Client: The target is an anti-sigma factor antagonist from Streptomycetaceae. Its sequence is: MRRKTVTGLRVTHRPGPDGSRVVEVTGEADLDTAPELARALREALGGRPAPRTLVVDCSRLGFCSSSGLNELIKARRAAIEAGIAFRLGAPSGQVVRLLEVTGTDGVFEVVEPRR

The starting binder is an antibody Fv: VH: EVQLVESGGGLVQPGGSLRLSCAASGFTLSKALMNWVRQAPGKGLEWVGEIGWGFVPSTTHYAESVKGRFTISRDDSKNSLYLQMNSLKTEDTAVYYCARQKLEKNPSGRSAPTFDPWGQGTTVTVSS VL: DIVMTQTPLSLSVTPGQPASISCKSSQSLSDSYGPTFLNWVLQKPGQSPQRLIYEVSNRASGVPDRFSGSGSGTDFTLKISRVEAEDVGVYYCMQMGLTITFGQGTKLEIK

The two are predicted to dock like this:
Amino acid sequence: MRRKTVTGLRVTHRPGPDGSRVVEVTGEADLDTAPELARALREALGGRPAPRTLVVDCSRLGFCSSSGLNELIKARRAAIEAGIAFRLGAPSGQVVRLLEVTGTDGVFEVVEPRR
Amino acid sequence: EVQLVESGGGLVQPGGSLRLSCAASGFTLSKALMNWVRQAPGKGLEWVGEIGWGFVPSTTHYAESVKGRFTISRDDSKNSLYLQMNSLKTEDTAVYYCARQKLEKNPSGRSAPTFDPWGQGTTVTVSS
Amino acid sequence: DIVMTQTPLSLSVTPGQPASISCKSSQSLSDSYGPTFLNWVLQKPGQSPQRLIYEVSNRASGVPDRFSGSGSGTDFTLKISRVEAEDVGVYYCMQMGLTITFGQGTKLEIK
Repeated sequence: MRRKTVTGLRVTHRPGPDGSRVVEVTGEADLDTAPELARALREALGGRPAPRTLVVDCSRLGFCSSSGLNELIKARRAAIEAGIAFRLGAPSGQVVRLLEVTGTDGVFEVVEPRR
Repeated sequence: EVQLVESGGGLVQPGGSLRLSCAASGFTLSKALMNWVRQAPGKGLEWVGEIGWGFVPSTTHYAESVKGRFTISRDDSKNSLYLQMNSLKTEDTAVYYCARQKLEKNPSGRSAPTFDPWGQGTTVTVSS
Repeated sequence: DIVMTQTPLSLSVTPGQPASISCKSSQSLSDSYGPTFLNWVLQKPGQSPQRLIYEVSNRASGVPDRFSGSGSGTDFTLKISRVEAEDVGVYYCMQMGLTITFGQGTKLEIK
């Protein structure tokens, strides 16, 4: 019997006070959910007004596969070309390990919330 | 060499219209956030507005002083940015600059947006 | 819109002496993830504006180390440790939030 997994990806975003936009990513970023992650990141980057910084809040991103990572890399590249700073916020231990194993830990600027 | 060159300034009467151009070289304009900034004679800098980059339909955002009267657009085939100015007022008299939003990164790896480059400016005079 | 207030609006400085320019914002420029997009821009006589300091305290490429920026919240400062003749111009603080706003400018002259 196939066990139904409560999986998926929920992406929301909000403007910050200083021209930042915070993209909150909850759940799992994998092959099945990567298209939704891609759409949401593109929407956030093209928002009105355009962000000065995009922060992807990974605090509730429990799992990220290579498919999810690829979408983050693509969004980062597009942001940087546009002059938008791209940062990962509060990545989980799994996400940090994925960055290390893939050799991309030096690619992303990582931030933690200020008090 | 990355450059921006504005043109199209001139003398216009109040209530008139004028279209400014900003030609970019050394980068793809449609992939960058682009801005217009103006400077009235003897005064400081004032942001006019911005146009977003080309993944989505271009979004624009304007200073309240020009909203509804000014429209920013671009032509990707000419690598050029435009500022359409309608219902001009004497207080719109200024040198108009275009500027690219660009990331600056220091040796510690921290990056943040700046305006670089700025164009040389084109002068708009609104008077009777 | 966030109002940026610079003081003084004009400075006359003997070469080799320090200069200090204050910039105050009408609202805090900080958010939950920290960095403050407060920049400084220099417009030399007869020239277009050029970047000087970004994110409060970082010198843009090619800017001499005699320039430094500091501040947080609503209060920001640009300092020139030893003013040189080439530093003449108008200095603007600039915030890059939802809108972009500039201070009134501070004209630096050599006496």

Where does it sit on the target?

Consultant: It covers the ends of two helices, the loops that follow them and the neighbouring strands, reaching the C-terminal tail. All structures and binding effects here are computed predictions rather than measurements. H: and L: mark the binder's heavy and light chains, and target residues have no prefix. Numbering is sequential along each chain, not by an antibody scheme. Each mutant is built on and compared with the reference, the best design so far.

Client: What is the verdict on H:Leu33→Phe?

Consultant: Neutral, by prediction. In CDR-H1, the leucine rests against Ala50 and Ile84 and shares a backbone hydrogen bond with Ala82. Phenylalanine touches all three, but that bond disappears, as does one from H:Lys31 to Ala82. The extra packing may simply offset those losses. The starting design remains the reference.

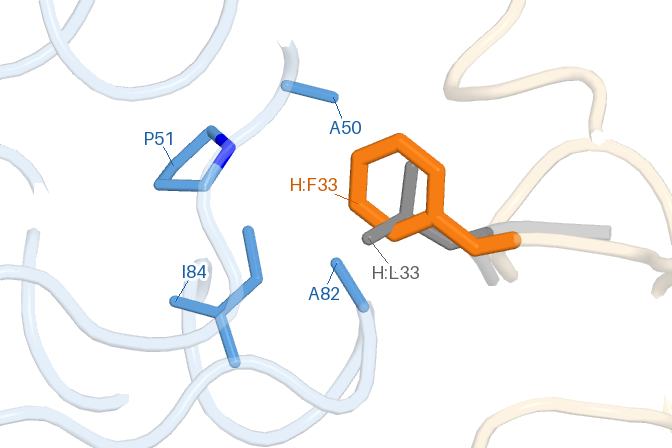
H:Leu33→Phe beside Ala50, Ala82 and Ile84, with the old side chain gray, the new one orange and target residues blue. These views use one predicted model apiece and draw its polar contacts as dashes; a bond that most other predictions lack is treated as absent in the text.

Client: Does H:Gln101→Asp make this a better binder?

Consultant: No, a far worse one is predicted. This CDR-H3 glutamine hydrogen-bonds to Arg52 and the Gly83 backbone, whereas the mutant cannot be placed reliably on the target. Aspartate is shorter and its side chain donates no hydrogen bond, which probably outweighs any attraction to Arg52.

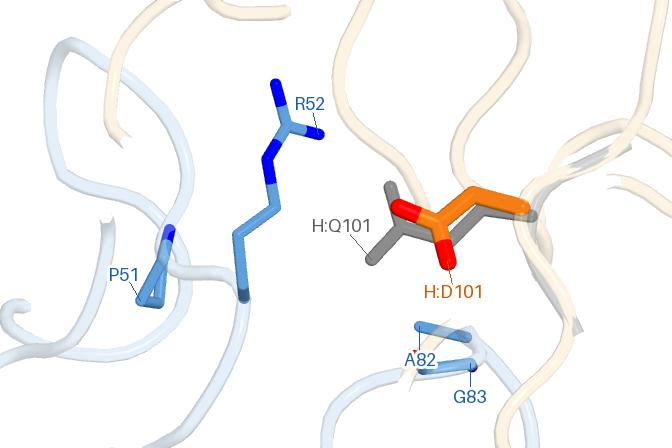
H:Gln101→Asp laid onto the earlier design's pose, near Pro51, Arg52 and Gly83.

Client: How does H:Gln101→Arg change binding?

Consultant: It severely erodes predicted binding. No dependable bound arrangement emerges, so there are no new contacts to read. Plausibly, a long, positive side chain cannot reproduce glutamine's hydrogen bonds and is repelled by Arg52. Glutamine stays.

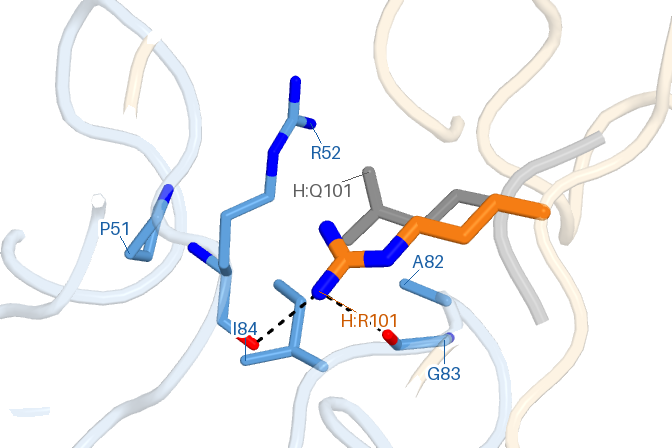
H:Gln101→Arg with Pro51, Arg52, Gly83 and Ile84.

Client: Could you say whether L:Leu98→Ser is a favourable change?

Consultant: Yes, it is predicted to be favourable, and this mutant becomes the reference. The CDR-L3 leucine lies against Pro49, while serine only grazes Asp18, Gly19, Pro49 and Arg52. A small polar residue may suit these partly charged loops better, though the contacts alone don't explain the gain.

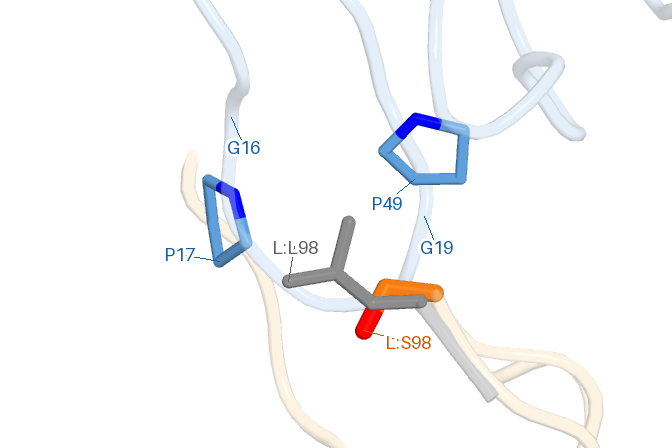
L:Leu98→Ser near Pro17, Gly19 and Pro49.

Client: Does H:Leu33→Val improve binding, or is it a liability?

Consultant: It greatly improves predicted binding and joins L:Ser98 in the reference. Valine keeps leucine's contacts with Ala50 and Ile84, and the backbone bond to Ala82. Around it, H:Glu50 now meets Ala50, H:Trp53 reaches Arg42, and H:Gln101 adds a hydrogen bond to the Pro51 backbone. The shorter side chain seems to let its neighbours settle closer than either leucine or phenylalanine allows.

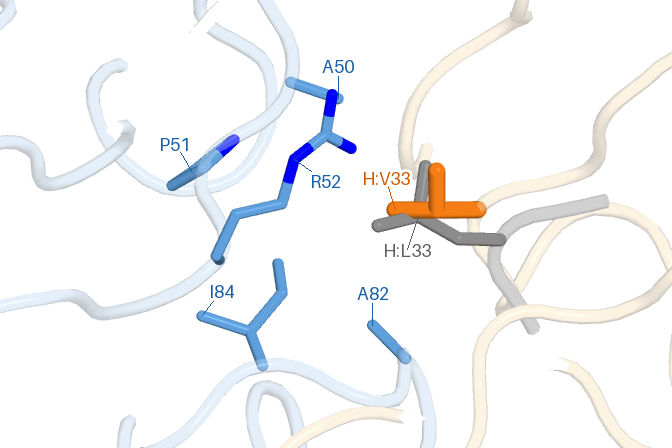
H:Leu33→Val among Ala50, Pro51, Ala82 and Ile84.

Client: Should the mutant combining H:Val56→Lys, H:Pro113→Leu and L:Ile100→Arg be considered a gain-of-binding variant?

Consultant: No, it is expected to lose a great deal of binding. In the reference, H:Val56 sits against Gly46, H:Pro113 brushes Arg52 and Gly83, and L:Ile100 leans on Arg52. The mutant has no trustworthy placement. Positive charge or crowding near Arg52 could be responsible, but no single substitution can be blamed, and none is kept.

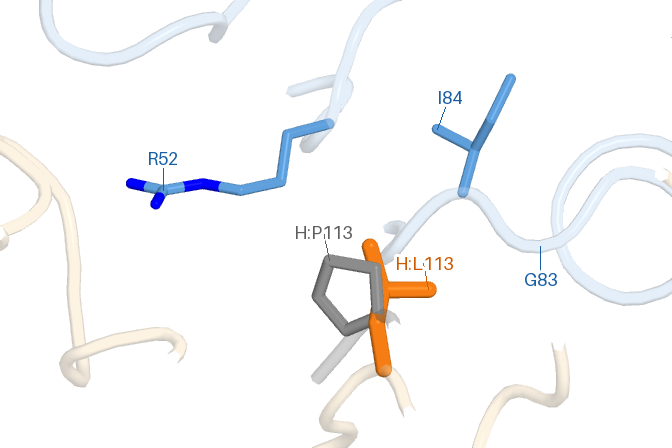
H:Pro113→Leu beside Arg52, Gly83 and Ile84.

Client: And the verdict on L:Ser30→Leu?

Consultant: Neutral in the predictions, so the reference stands. Neither serine nor leucine holds a consistent target contact from this CDR-L1 position here. The backbone of L:Ser98 picks up a hydrogen bond to Arg52, without evident benefit.

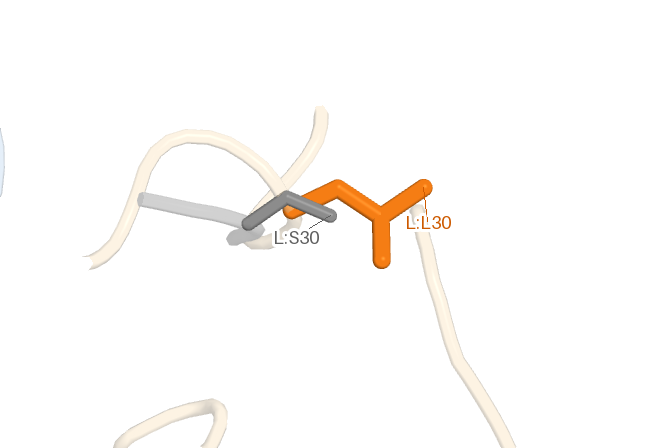
L:Ser30→Leu, with no target residue near enough to draw.

Client: Does L:Asp31→Tyr make the antibody a better binder?

Consultant: No, its computed binding is about the same. The CDR-L1 aspartate touches Asp18, bringing two negative charges together. Tyrosine keeps the contact without the charge, so that repulsion apparently costs little. The substitution is not retained.

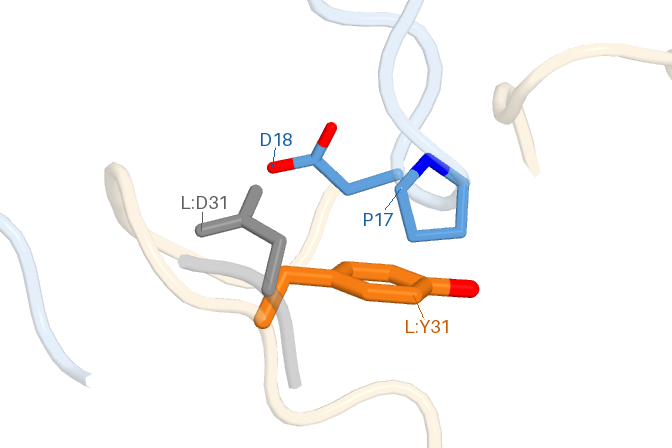
L:Asp31→Tyr next to Pro17 and Asp18.

Client: Briefly, what does H:Gln101→Met do to binding?

Consultant: It sharply erodes modelled binding. The reference glutamine hydrogen-bonds to Arg52 and the backbones of Pro51 and Gly83, bridging two target loops. Methionine lies against Arg52 and Gly83 but makes none of those bonds, and L:Met96 also loses touch with Arg52. Similar size appears to be no replacement for the amide.

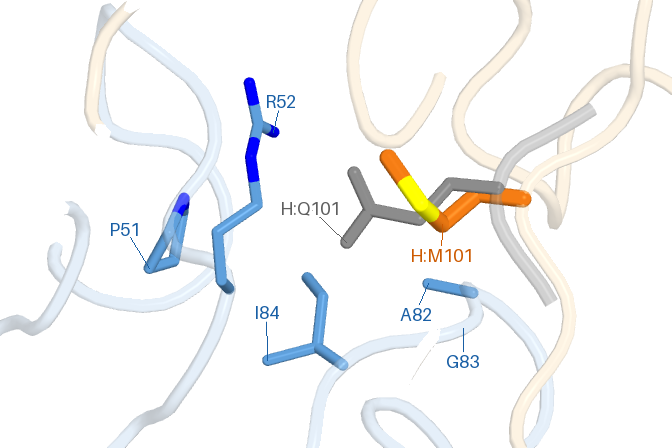
H:Gln101→Met among Pro51, Arg52, Ala82 and Gly83.

Client: Is H:Pro113→Trp a favourable change for binding?

Consultant: No, the prediction is strongly unfavourable. This CDR-H3 proline only skims Arg52 and Gly83, yet with tryptophan no credible complex emerges. Proline may shape the loop, or there may be no room for more bulk. Either reading also fits the earlier mutant with leucine here.

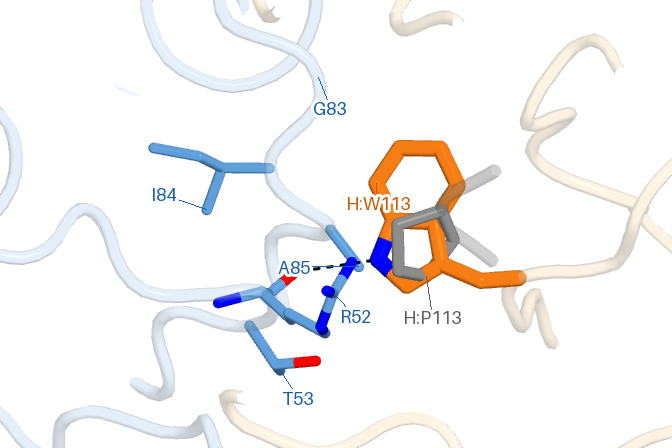
H:Pro113→Trp with Arg52, Thr53, Gly83 and Ala85.

Client: Is H:Arg110→Asn an improvement or a liability?

Consultant: Neither; it is predicted to be neutral. The CDR-H3 arginine rests against Arg87 despite their shared positive charge, while the shorter, uncharged asparagine touches Glu109 instead. This looks like an even trade, and the reference keeps arginine.

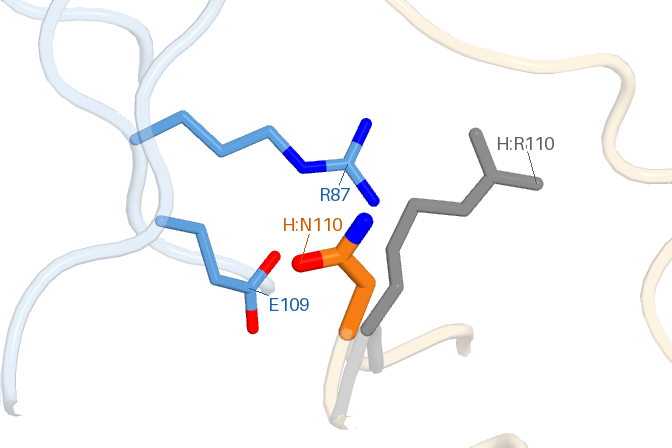
H:Arg110→Asn near Arg87 and Glu109.

Client: Does L:Thr99→Asp count as a gain-of-binding substitution?

Consultant: No, expected binding hardly moves. Threonine in CDR-L3 has only a glancing contact with Arg52, and aspartate has no lasting one, although L:Ser98 gains a backbone bond to that arginine. The added charge finds no salt bridge, presumably because it is poorly placed. Threonine stays.

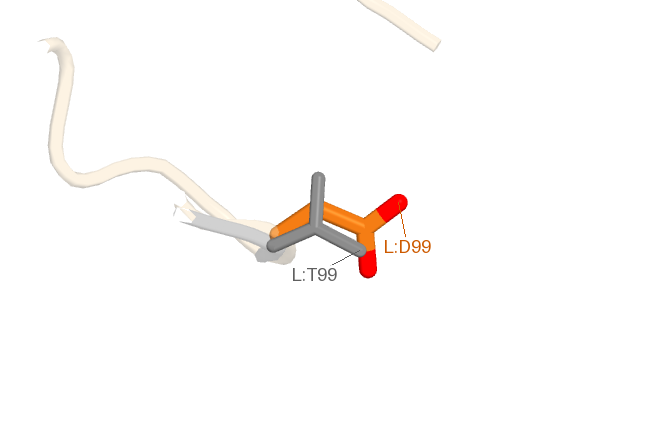
L:Thr99→Asp, with no target residue within drawing range.

Client: What is the verdict on H:Gln101→His?

Consultant: Detrimental, as modelled, though less drastically than the other replacements here. Histidine contacts Arg52 and Gly83 but loses glutamine's hydrogen bonds to them and to Pro51. Its ring can both donate and accept such bonds, which suggests that reach and geometry matter as well as polarity.

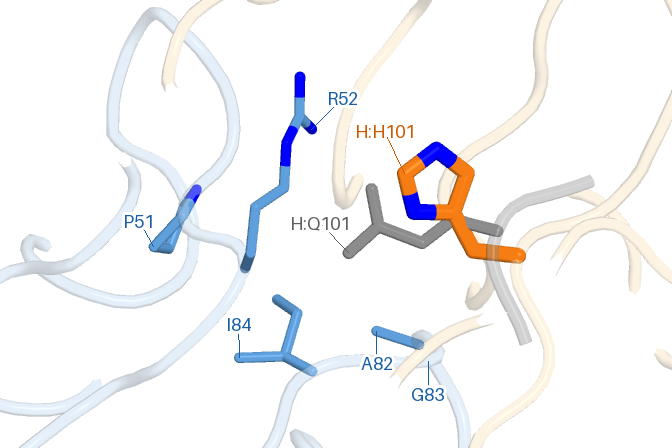
H:Gln101→His beside Pro51, Arg52 and Gly83.

Client: Does H:Gly109→Asn give a better binder?

Consultant: No, it is predicted to be much the same. The CDR-H3 glycine scarcely reaches Glu109, and asparagine finds no regular partner. Elsewhere H:Thr59 comes against Arg48, with no apparent advantage. The position seems to tolerate a side chain without using it, and the reference is unchanged.

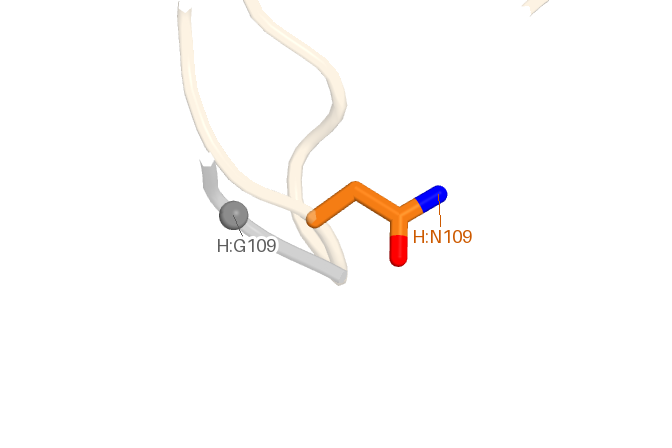
H:Gly109→Asn, with no target residue close enough to show.

Client: In short, how does L:Phe37→Asp affect binding?

Consultant: It leaves predicted binding about as it is. The CDR-L1 phenylalanine presses on Arg52, whereas aspartate only brushes Arg52 and Thr53. L:Tyr33 loses Glu112, but L:Pro35 gains Thr53 and the L:Ser98 backbone bonds to Arg52, which may compensate. Phenylalanine remains in the reference.

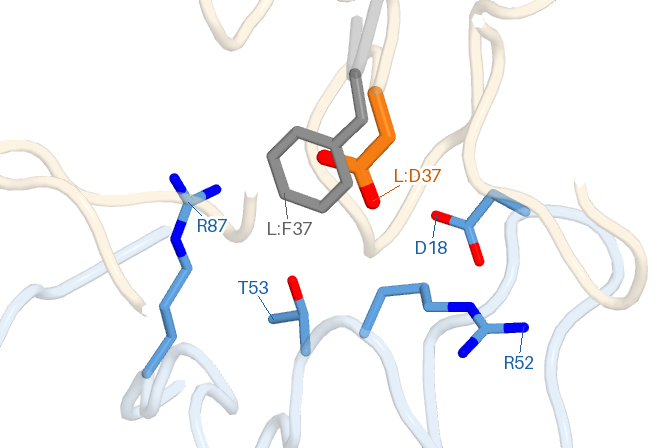
L:Phe37→Asp with Asp18, Arg52, Thr53 and Arg87.

Client: Would you call H:Val33→Leu, H:Ser58→Asn and L:Gly34→Ala favourable together?

Consultant: No, they are computed to be highly unfavourable. H:58 has no persistent contact either way, and L:34 merely shifts its faint contact from Arg87 to Pro17, Asp18 and Ser20. Leucine keeps valine's own contacts, but the neighbouring gains at Ala50, Arg42 and Pro51 vanish. That mirrors the earlier single substitution, making leucine the likely main cause, though the other two may contribute.

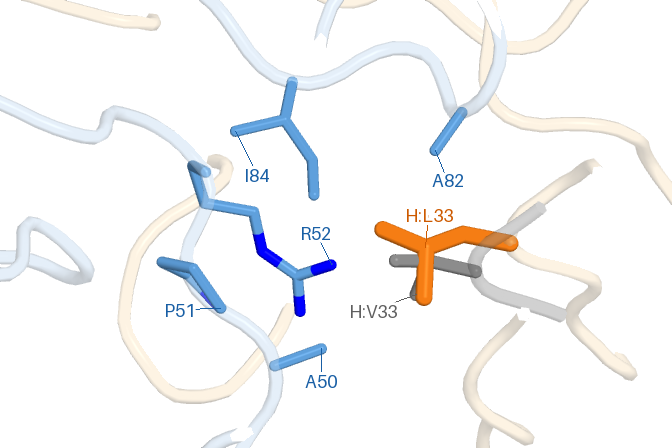
H:Val33→Leu near Ala50, Pro51, Ala82 and Ile84.

Client: Do H:Trp53→Pro, L:Ser30→Leu and L:Pro35→Asp together improve binding, or are they a liability?

Consultant: They improve predicted binding, and all three enter the reference. In CDR-H2, tryptophan spans Arg42, Leu45, Ala78 and Ala82. Proline keeps only Leu45 and Ala82, but H:Phe55 now covers Leu45 and Ala78, and H:Val56 reaches Glu43. L:Leu30 rests on Arg114, where serine has no stable contact, and L:Asp35 replaces proline's packing against Arg87 with a salt bridge. The credit cannot be divided, although L:Ser30→Leu alone is neutral.

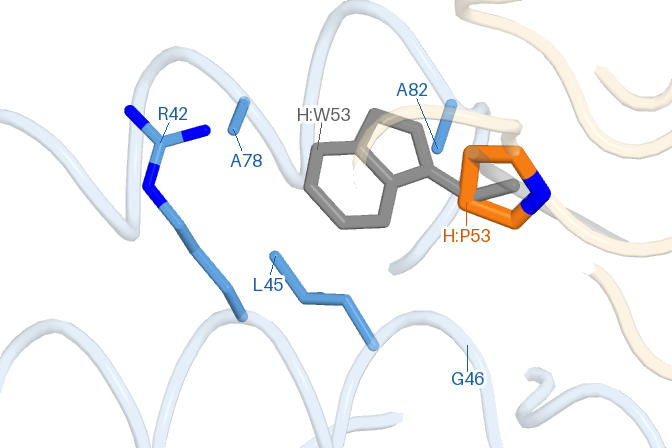
H:Trp53→Pro beside Arg42, Leu45, Ala78 and Ala82.

Client: Which design ranks highest overall?

Consultant: That mutant, which is predicted to bind far better than the start, with a confidently modelled interface. It carries H:Leu33→Val, H:Trp53→Pro, L:Ser30→Leu, L:Pro35→Asp and L:Leu98→Ser. Its sequence is: VH: EVQLVESGGGLVQPGGSLRLSCAASGFTLSKAVMNWVRQAPGKGLEWVGEIGPGFVPSTTHYAESVKGRFTISRDDSKNSLYLQMNSLKTEDTAVYYCARQKLEKNPSGRSAPTFDPWGQGTTVTVSS VL: DIVMTQTPLSLSVTPGQPASISCKSSQSLLDSYGDTFLNWVLQKPGQSPQRLIYEVSNRASGVPDRFSGSGSGTDFTLKISRVEAEDVGVYYCMQMGSTITFGQGTKLEIK

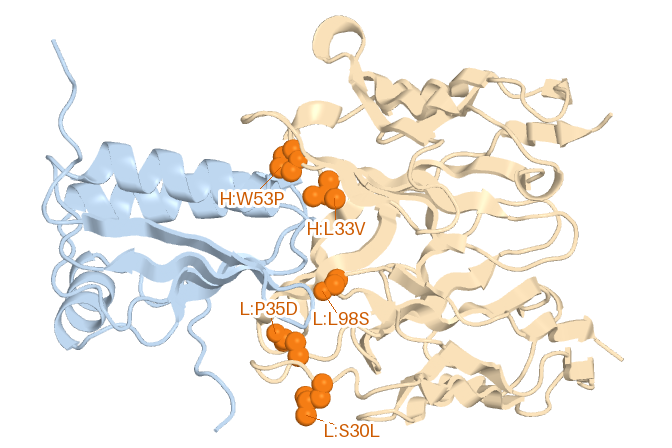
The whole final complex, with the target pale blue, the binder pale orange and side chains that differ from the start as orange spheres.

Client: So what does this target want from a binder?

Consultant: The predictions favour a close fit around Arg52 and the loop containing Gly83 and Ile84. That means glutamine at H:101 to hydrogen-bond across both loops, a compact hydrophobic valine at H:33, and proline retained at H:113. Serine is preferred to leucine at L:98. The model also pairs H:Glu50 with Arg52, lays H:Leu103 across Ile80 and Ile84, and sets L:Tyr33 against Val55 and the target's tail, though no mutant tests those positions.

Further out, the predictions favour, as a combination, proline at H:53 with H:Phe55 covering the helices, an acidic L:35 facing Arg87, and leucine at L:30. Removing like charges at L:31 or H:110 brings no computed gain, nor does adding aspartate at L:37 or L:99. What they argue against is replacing H:Gln101, using leucine or phenylalanine at H:33, putting bulk at H:113 and, less certainly, adding positive charge beside Arg52.